# Editing a minibinder against a Prevotellaceae pyrophosphokinase

The target is 2-amino-4-hydroxy-6-hydroxymethyldihydropteridine pyrophosphokinase from Prevotellaceae, possibly a single domain of it.

Target sequence: MSKKRQLILALGTNHHRQENMRLAQAHLHDLLRDIEFSSSALTAAIGEFPGTYLNCVGRATTSLMLCELQTKFKAIEASCGDSREKREAGCIEMDIDILKYGEERLHEADWDRAYIQRLLIELYSR

Starting minibinder, 79 residues: QEELDRRTFEEEKRAAFKIFPRLSKSLLEIVRENLKIYRGDPQLMVAAGEISEEFAEDMIAGYDEMIETVEARIEELSQ

Predicted starting complex, target first:
Amino acid sequence: MSKKRQLILALGTNHHRQENMRLAQAHLHDLLRDIEFSSSALTAAIGEFPGTYLNCVGRATTSLMLCELQTKFKAIEASCGDSREKREAGCIEMDIDILKYGEERLHEADWDRAYIQRLLIELYSR
Amino acid sequence: QEELDRRTFEEEKRAAFKIFPRLSKSLLEIVRENLKIYRGDPQLMVAAGEISEEFAEDMIAGYDEMIETVEARIEELSQ
Repeated sequence: MSKKRQLILALGTNHHRQENMRLAQAHLHDLLRDIEFSSSALTAAIGEFPGTYLNCVGRATTSLMLCELQTKFKAIEASCGDSREKREAGCIEMDIDILKYGEERLHEADWDRAYIQRLLIELYSR
Repeated sequence: QEELDRRTFEEEKRAAFKIFPRLSKSLLEIVRENLKIYRGDPQLMVAAGEISEEFAEDMIAGYDEMIETVEARIEELSQ
């Protein structure tokens, strides 16, 4: 029996925003065939460095283990040009965060952000 | 919520000003390009009803201050 778990993701970028969002979503579609994304929205920076982020949330199911997902997501971030040097300069080419894996909530502080709640409502209202 | 967002923006500005002197010329050039893009976003956010015109004006002024500082630093590193 293949165990399928609910997955909820948050994607954010402040550099080459439209291109990096498109690339990340394409890579995620290849990895997670049933993934669905919310619309993308601009938001103010979240308290680290100045800049406007383009954000979306996504939902999917997966039989992959959490550590496998984290490894694959880091590879997708790197393919968008992510690097430690750029992050230290406030340049976030792509962040892919897992908000929910099965019954576990991750990044609890993010669940309280207004834009996360709004995008999730949009996604789950279809 | 807007007052919290204003304080957050001011804190981000302060952090950026501490970082700018430590960045290489090539990183400063990337930062300059991003700041110029960000400078256009507040007016889009006003049009979308997301922020007030007053907050947008404050954000634009902050981005102009950061851009000026970054451009001056790039010039210093070019001499």

The target site includes a loop from Ala45 to Gly51, the flanking strand residues Leu42 to Ala44 and Thr52, a stretch from Asn14 to Arg17, and a mostly helical patch from Glu85 to Cys91. Three binder helices face it.

Nothing here is measured: every structure and every effect on binding is predicted. Each trial edits the best design so far, called the reference, and is compared with it.

## 1. E12I

Does the E12I variant lose affinity for the target? Yes, predicted affinity is lost. Glu12, in the binder's first helix, lies along the target loop and hydrogen-bonds to the backbone of Ile46 and Gly47. Isoleucine still touches the target's Ala45, Phe49 and Pro50, but its hydrocarbon side chain cannot make those bonds, which probably explains the loss. The reference keeps Glu12.

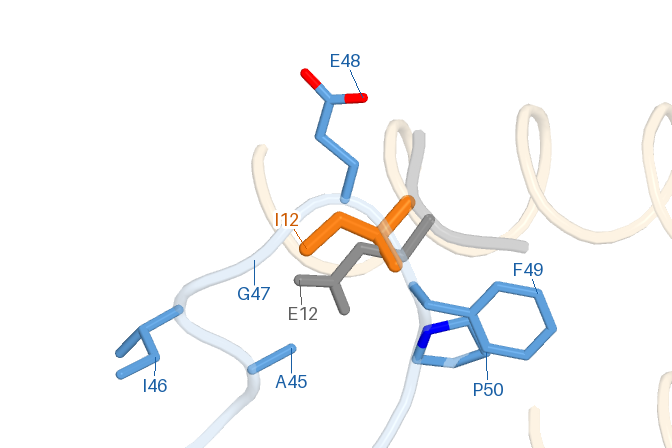
Binder edit E12I beside the target loop from Ala45 to Pro50, with the old side chain gray, the new one orange and target residues blue. Throughout, dashed lines are the polar contacts of just the one model drawn; the discussion ignores those that don't recur across predictions.

## 2. Y63I

Could you check whether Y63I gives the target a stronger partner than the reference? No, a much weaker one is predicted. Tyr63, in the binder's third helix, hydrogen-bonds to the backbone of target Gly51, whereas the shorter isoleucine makes no lasting contact. Binder Tyr38 also loses its hydrogen bonds and packing with target Asn14, suggesting that the large ring helps support the surrounding interface. Tyr63 stays.

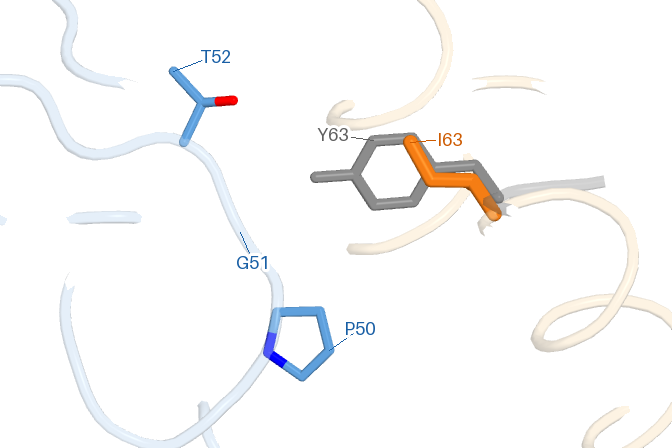
Y63I near target Pro50, Gly51 and Thr52.

## 3. E12Q, Y38N and D41A

Could you help me understand how E12Q, Y38N and D41A together affect recognition of the target? Predicted recognition suffers badly. Binder Gln12 bonds to the backbone of target Glu48 in place of Ile46 and Gly47. In the binder's second helix, Asn38 reaches the backbone of target Thr52 but lacks the tyrosine's bonds to Asn14. Binder Ala41 still touches target Thr52, though it gives up the aspartate's hydrogen bond there and its salt bridge with Arg17.

Losing so many polar links is a plausible cause, but no single edit can be blamed. None is kept.

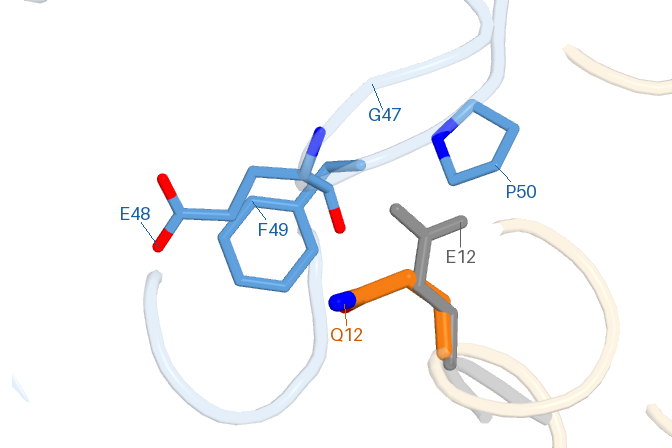
E12Q near target Gly47 to Pro50, with the old binder laid onto the new pose.

## 4. A16I

Does the A16I variant bind the target more tightly than the reference does? No, it is predicted to bind less tightly. Ala16, in the binder's first helix, rests against target Pro50, and isoleucine reaches Phe49 as well. Binder Ile19 gains contact with target Ala89, while binder Glu12 loses touch with target Ala45. The contacts give no clear explanation, although a bulky, branched side chain may fit poorly this near the loop. Ala16 remains.

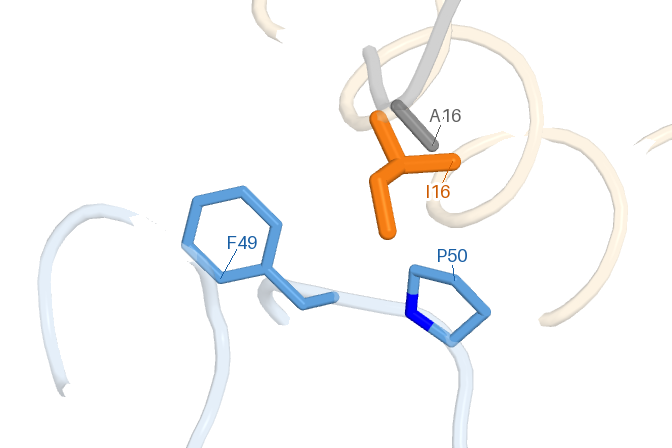
A16I beside target Phe49 and Pro50.

## 5. Y63F

Is Y63F harmful or helpful? Helpful, according to the prediction. Without the hydroxyl, binder residue 63 cannot hydrogen-bond to target Gly51, but its ring lies against that residue. In the binder's first helix, Asp5 and Thr8 now meet target Ala45, and Glu12 adds a bond to the backbone of target Glu48. Set beside the isoleucine result, this suggests that the ring matters more than the hydroxyl. Y63F enters the reference.

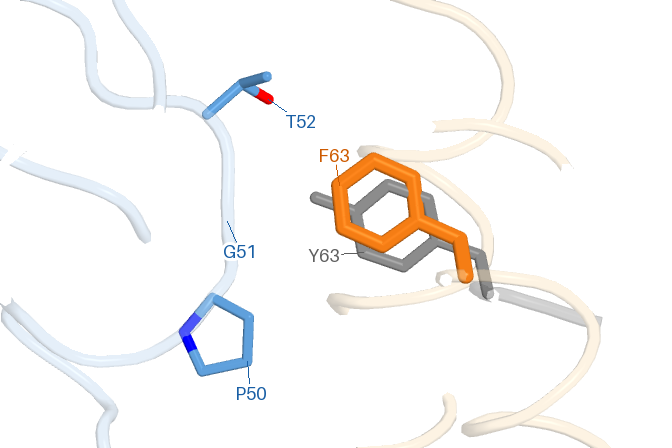
Y63F near target Pro50, Gly51 and Thr52.

## 6. M45F

If M45F were the only difference from the reference, would binding remain the same? No, predicted binding would decrease sharply. Met45, in the binder's second helix, touches target Thr43, while phenylalanine spreads across Leu42, Thr43, Ala44 and Thr52.

Contacts change elsewhere too. Binder Phe9 and Phe63 gain target Pro50 and binder Ile30 gains target Cys91, but binder Asp5 and Thr8 leave target Ala45 and binder Leu27 leaves target Ala89. The ring may be accommodated here only through an unfavorable shift of the binder. The edit is dropped.

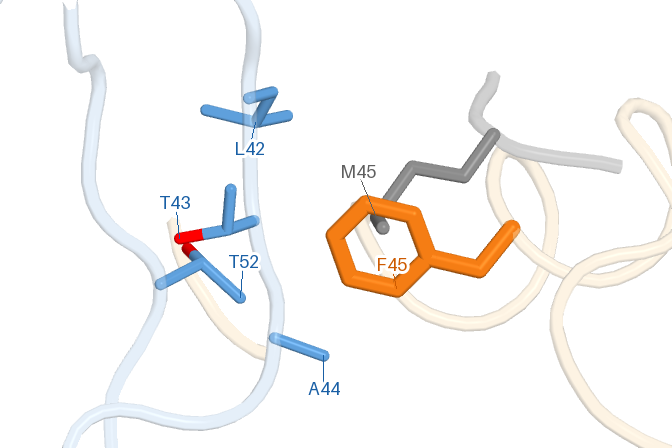
M45F against target Leu42, Thr43, Ala44 and Thr52.

## 7. D5W, A16L and M45F

Does the variant with D5W, A16L and M45F lose affinity for the target? Yes, a great deal of predicted affinity is lost. Binder Trp5 touches target Ala44 where the aspartate touched Ala45. Binder Leu16 meets target Phe49 and Pro50, as alanine does in this reference, and binder Phe45 covers target Thr43, Ala44 and Thr52.

Meanwhile, binder Glu12 loses its bond to the backbone of target Ile46. M45F alone is already costly on this reference, so the other two edits cannot be judged separately. All three are discarded.

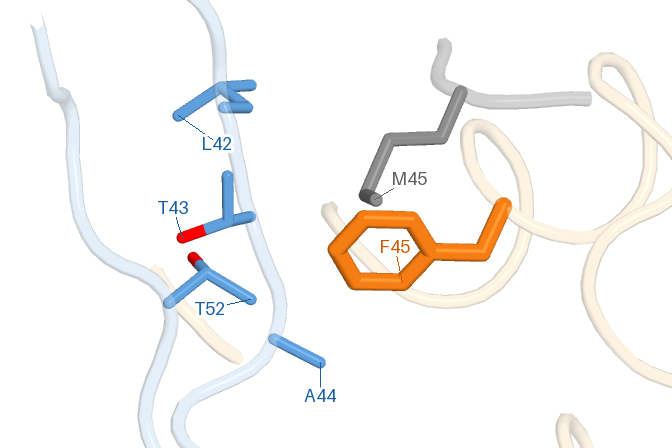
M45F, one of three edits, near target Leu42 to Ala44 and Thr52.

## 8. E12Q

Would E12Q give the target a stronger partner than the reference? No, the modelled partner is weaker. Binder Glu12 bonds to the backbone of target Ile46, Gly47 and Glu48, while the uncharged glutamine bonds to Ala45, Ile46 and Gly47. Binder Ile19 gains target Phe49, but binder Asp5, Phe20 and Leu27 lose target Ala45, Phe49 and Ala89, respectively. Since the loop is still hydrogen-bonded, the cost may lie in this altered seating. The reference keeps Glu12.

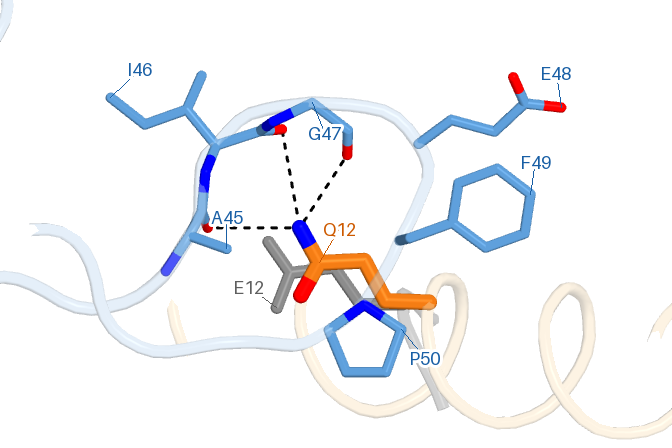
E12Q along the target loop from Ala45 to Pro50.

## 9. E12Q, I37E and F63Y

I wonder how E12Q, I37E and F63Y together affect recognition of the target? Predicted recognition improves. Binder Gln12 bonds to the backbone of target Ala45 and Gly47. In the binder's second helix, Ile37 only grazes target Arg17, whereas glutamate forms a salt bridge with it. Binder Tyr63 restores the bond to target Gly51.

Along the binder's first helix, Phe9 gains target Pro50, Ala15 and Ile19 gain target Phe49, and Asp5 and Thr8 leave target Ala45. E12Q alone is unfavorable on the same reference, so the benefit seems to depend on its companions, though neither can be singled out. All three edits are carried forward.

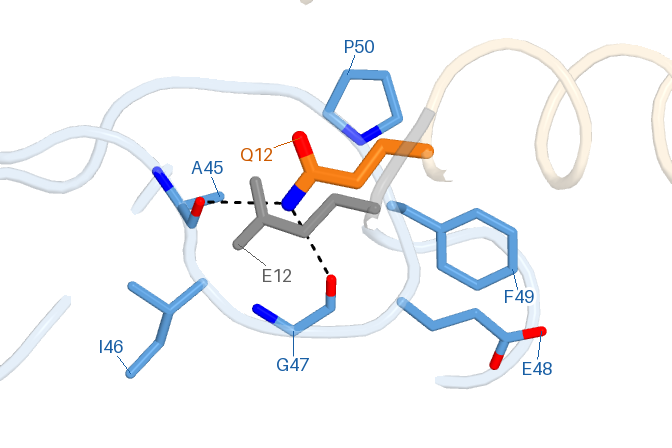
E12Q, one of three edits, beside target Ala45 to Pro50.

## 10. E37D

Does the E37D variant bind more tightly than the reference? No, about as tightly in the prediction. Aspartate keeps the negative charge at binder position 37 but is a carbon shorter, and it hardly reaches target Arg17. The salt bridge disappears at no evident cost, so it probably contributes little. Glu37 stays.

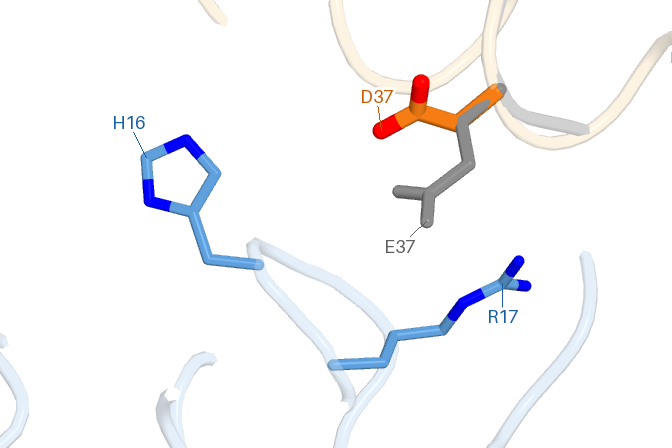
E37D near target His16 and Arg17.

## 11. L27Y

Is L27Y harmful or helpful? Very harmful, by the prediction. Leu27, in the binder's second helix, sits against Glu85 and Lys86 of a target helix, and tyrosine touches the same pair. Elsewhere, binder Gln12 gains a bond to the backbone of target Phe49, while binder Ala15 loses contact with that residue. These changes hardly explain so large a loss, but a rigid ring may fit less well than leucine. Leu27 is retained.

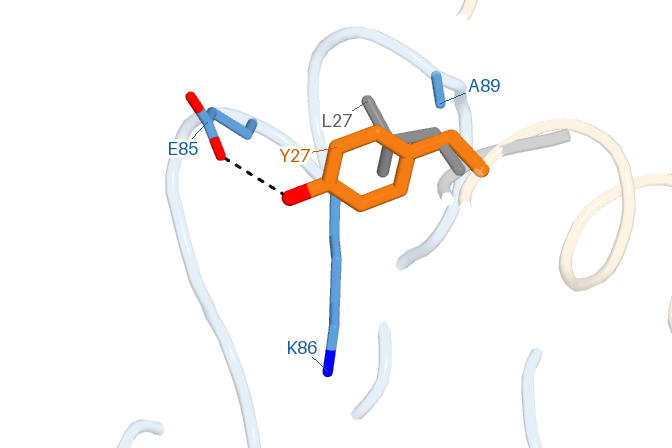
L27Y beside target Glu85, Lys86 and Ala89.

## 12. L27H

If L27H were the only difference from the reference, would binding remain the same? No, it is expected to decrease greatly. Histidine trades the leucine's contacts with target Glu85 and Lys86 for one with Ala89. The binder's first helix also loosens, as Ala15 and Ile19 leave target Phe49 and Gln12 leaves target Glu48. With the tyrosine result, this suggests that the position suits an aliphatic side chain better than a ring. The edit is set aside.

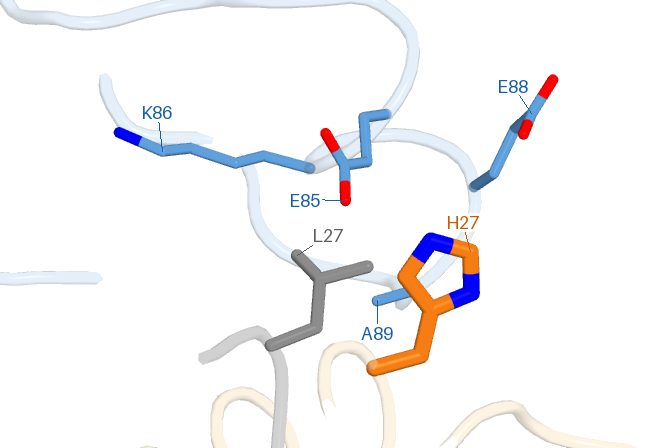
L27H near target Glu85, Lys86, Glu88 and Ala89.

## 13. N34K

Does the N34K variant lose affinity for the target? Yes, computed affinity falls steeply. Asn34, in the binder's second helix, hydrogen-bonds to target His15. Lysine still touches His15, but bonds to Asn14 instead and extends to Cys91. Farther away, binder Phe9 loses target Pro50 and binder Leu27 loses target Lys86, while binder Asp5 and Thr8 return to target Ala45. A long, positively charged side chain may disturb a spot that suits a short, neutral amide. Asn34 remains.

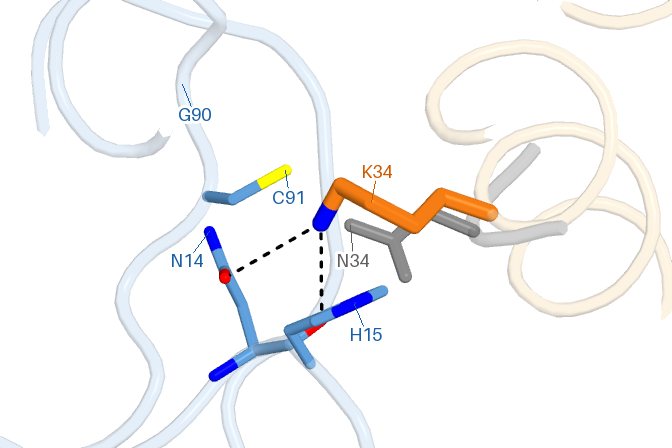
N34K among target Asn14, His15, Gly90 and Cys91.

## 14. M45F

Could you check whether M45F gives the target a stronger partner than the present reference? Yes, a stronger partner is predicted. Binder Met45 has no stable target contact in this design, and phenylalanine lays a broad nonpolar surface against the target strand at Leu42, Thr43 and Ala44.

Unlike in trial 6, no contacts are lost elsewhere. The binder now carries Gln12, Glu37 and Tyr63, and its Asp5 and Thr8 have already left target Ala45, so it may be seated in a way that makes room for the ring. M45F joins the reference.

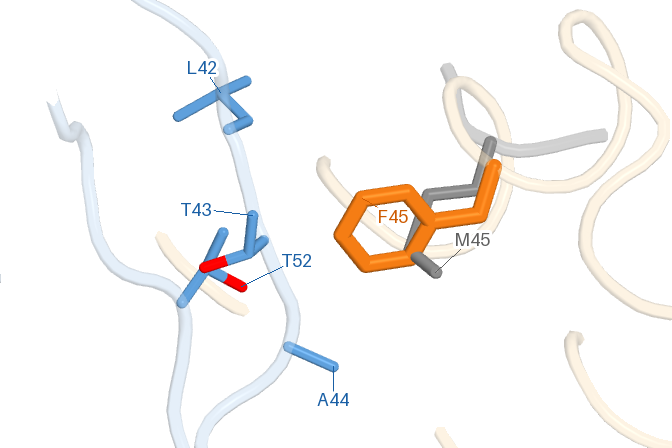
M45F beside target Leu42, Thr43, Ala44 and Thr52.

## 15. Y63F

What does Y63F now do to recognition of the target? Predicted recognition looks essentially the same. Binder Phe63 gives up the bond to target Gly51 and only brushes Pro50 and Gly51. The hydroxyl again seems dispensable, but the first-helix gains of trial 5 do not recur, which may be why there is no benefit. Tyr63 stays.

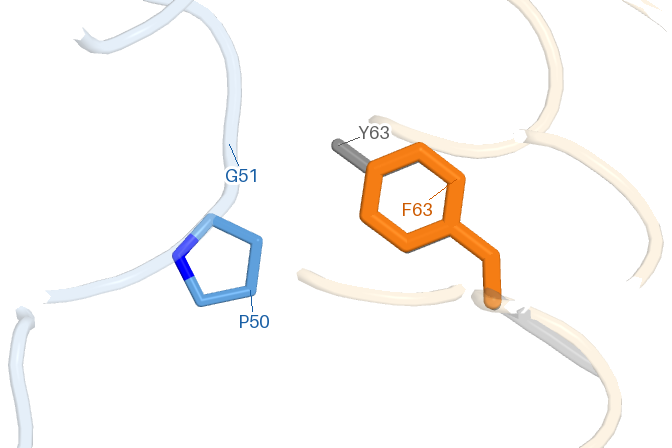
Y63F near target Pro50 and Gly51.

## 16. K13A, A15R and L27W

Does the variant with K13A, A15R and L27W bind more tightly than the reference? No, far less tightly, as modelled. In the binder's first helix, Lys13 only skims target Pro50 and alanine makes no lasting contact, while Arg15 meets target Glu48 where Ala15 met Phe49. Binder Trp27 touches target Glu85 and Lys86, as leucine does. Binder Ile19 also loses target Ala89, and binder Glu33 loses target His16.

The outcome fits the poor showing of other rings at position 27, but tryptophan is not tested alone. None of these edits is kept.

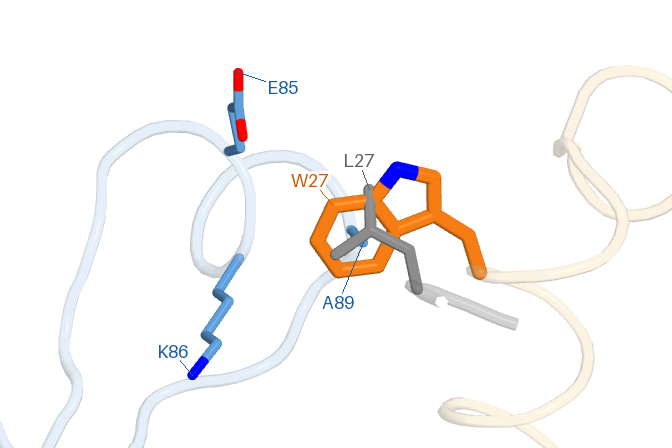
L27W, one of three edits, beside target Glu85, Lys86 and Ala89.

## 17. E37I

Is E37I harmful or helpful? Neither, apparently, for predicted binding. Returning to isoleucine removes the salt bridge with target Arg17, and binder Glu33 loses contact with target His16. Like the aspartate variant, this suggests that the bridge adds little, perhaps because water competes for both charges. The reference keeps Glu37.

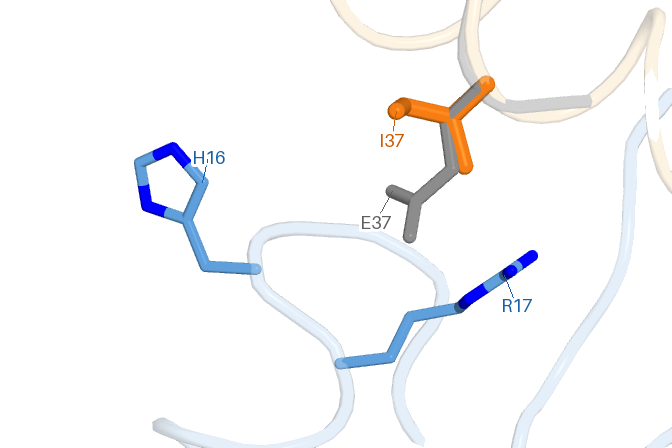
E37I near target His16 and Arg17.

## What does this target want from a binder?

The best design overall comes from trial 14 and differs from the start by E12Q, I37E and M45F. It is predicted to bind far better than the starting design, and its modelled interface is confident.

Final sequence: QEELDRRTFEEQKRAAFKIFPRLSKSLLEIVRENLKEYRGDPQLFVAAGEISEEFAEDMIAGYDEMIETVEARIEELSQ

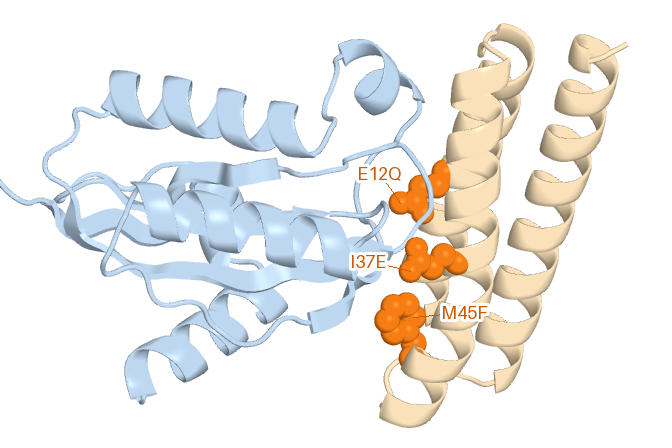
The whole final complex, with the target pale blue, the binder pale orange and side chains that differ from the start as orange spheres.

At the target's Ala45 to Gly51 loop, the predictions favor a side chain at binder position 12 that can hydrogen-bond to the backbone, with the choice of glutamate or glutamine depending on the rest of the design. They also favor a small alanine at binder position 16 and an aromatic ring at 63, whose hydroxyl is optional. Isoleucine fares worse at all three positions.

Along the binder's second helix, they favor Leu27 against target Glu85 and Lys86, and Asn34 against target His15. Rings at 27 and lysine at 34 are best avoided. Binder Tyr38 and Asp41 supply polar links to target Asn14, Arg17 and Thr52 and seem worth keeping, although neither is tested alone. Binder position 37 tolerates glutamate, aspartate or isoleucine.

Phenylalanine at binder position 45 is favored against the target's Leu42 to Ala44 strand, but only in the design carrying Gln12, Glu37 and Tyr63. Extra contacts alone do not ensure better predicted binding, so added bulk needs to be judged by its effect on the whole interface.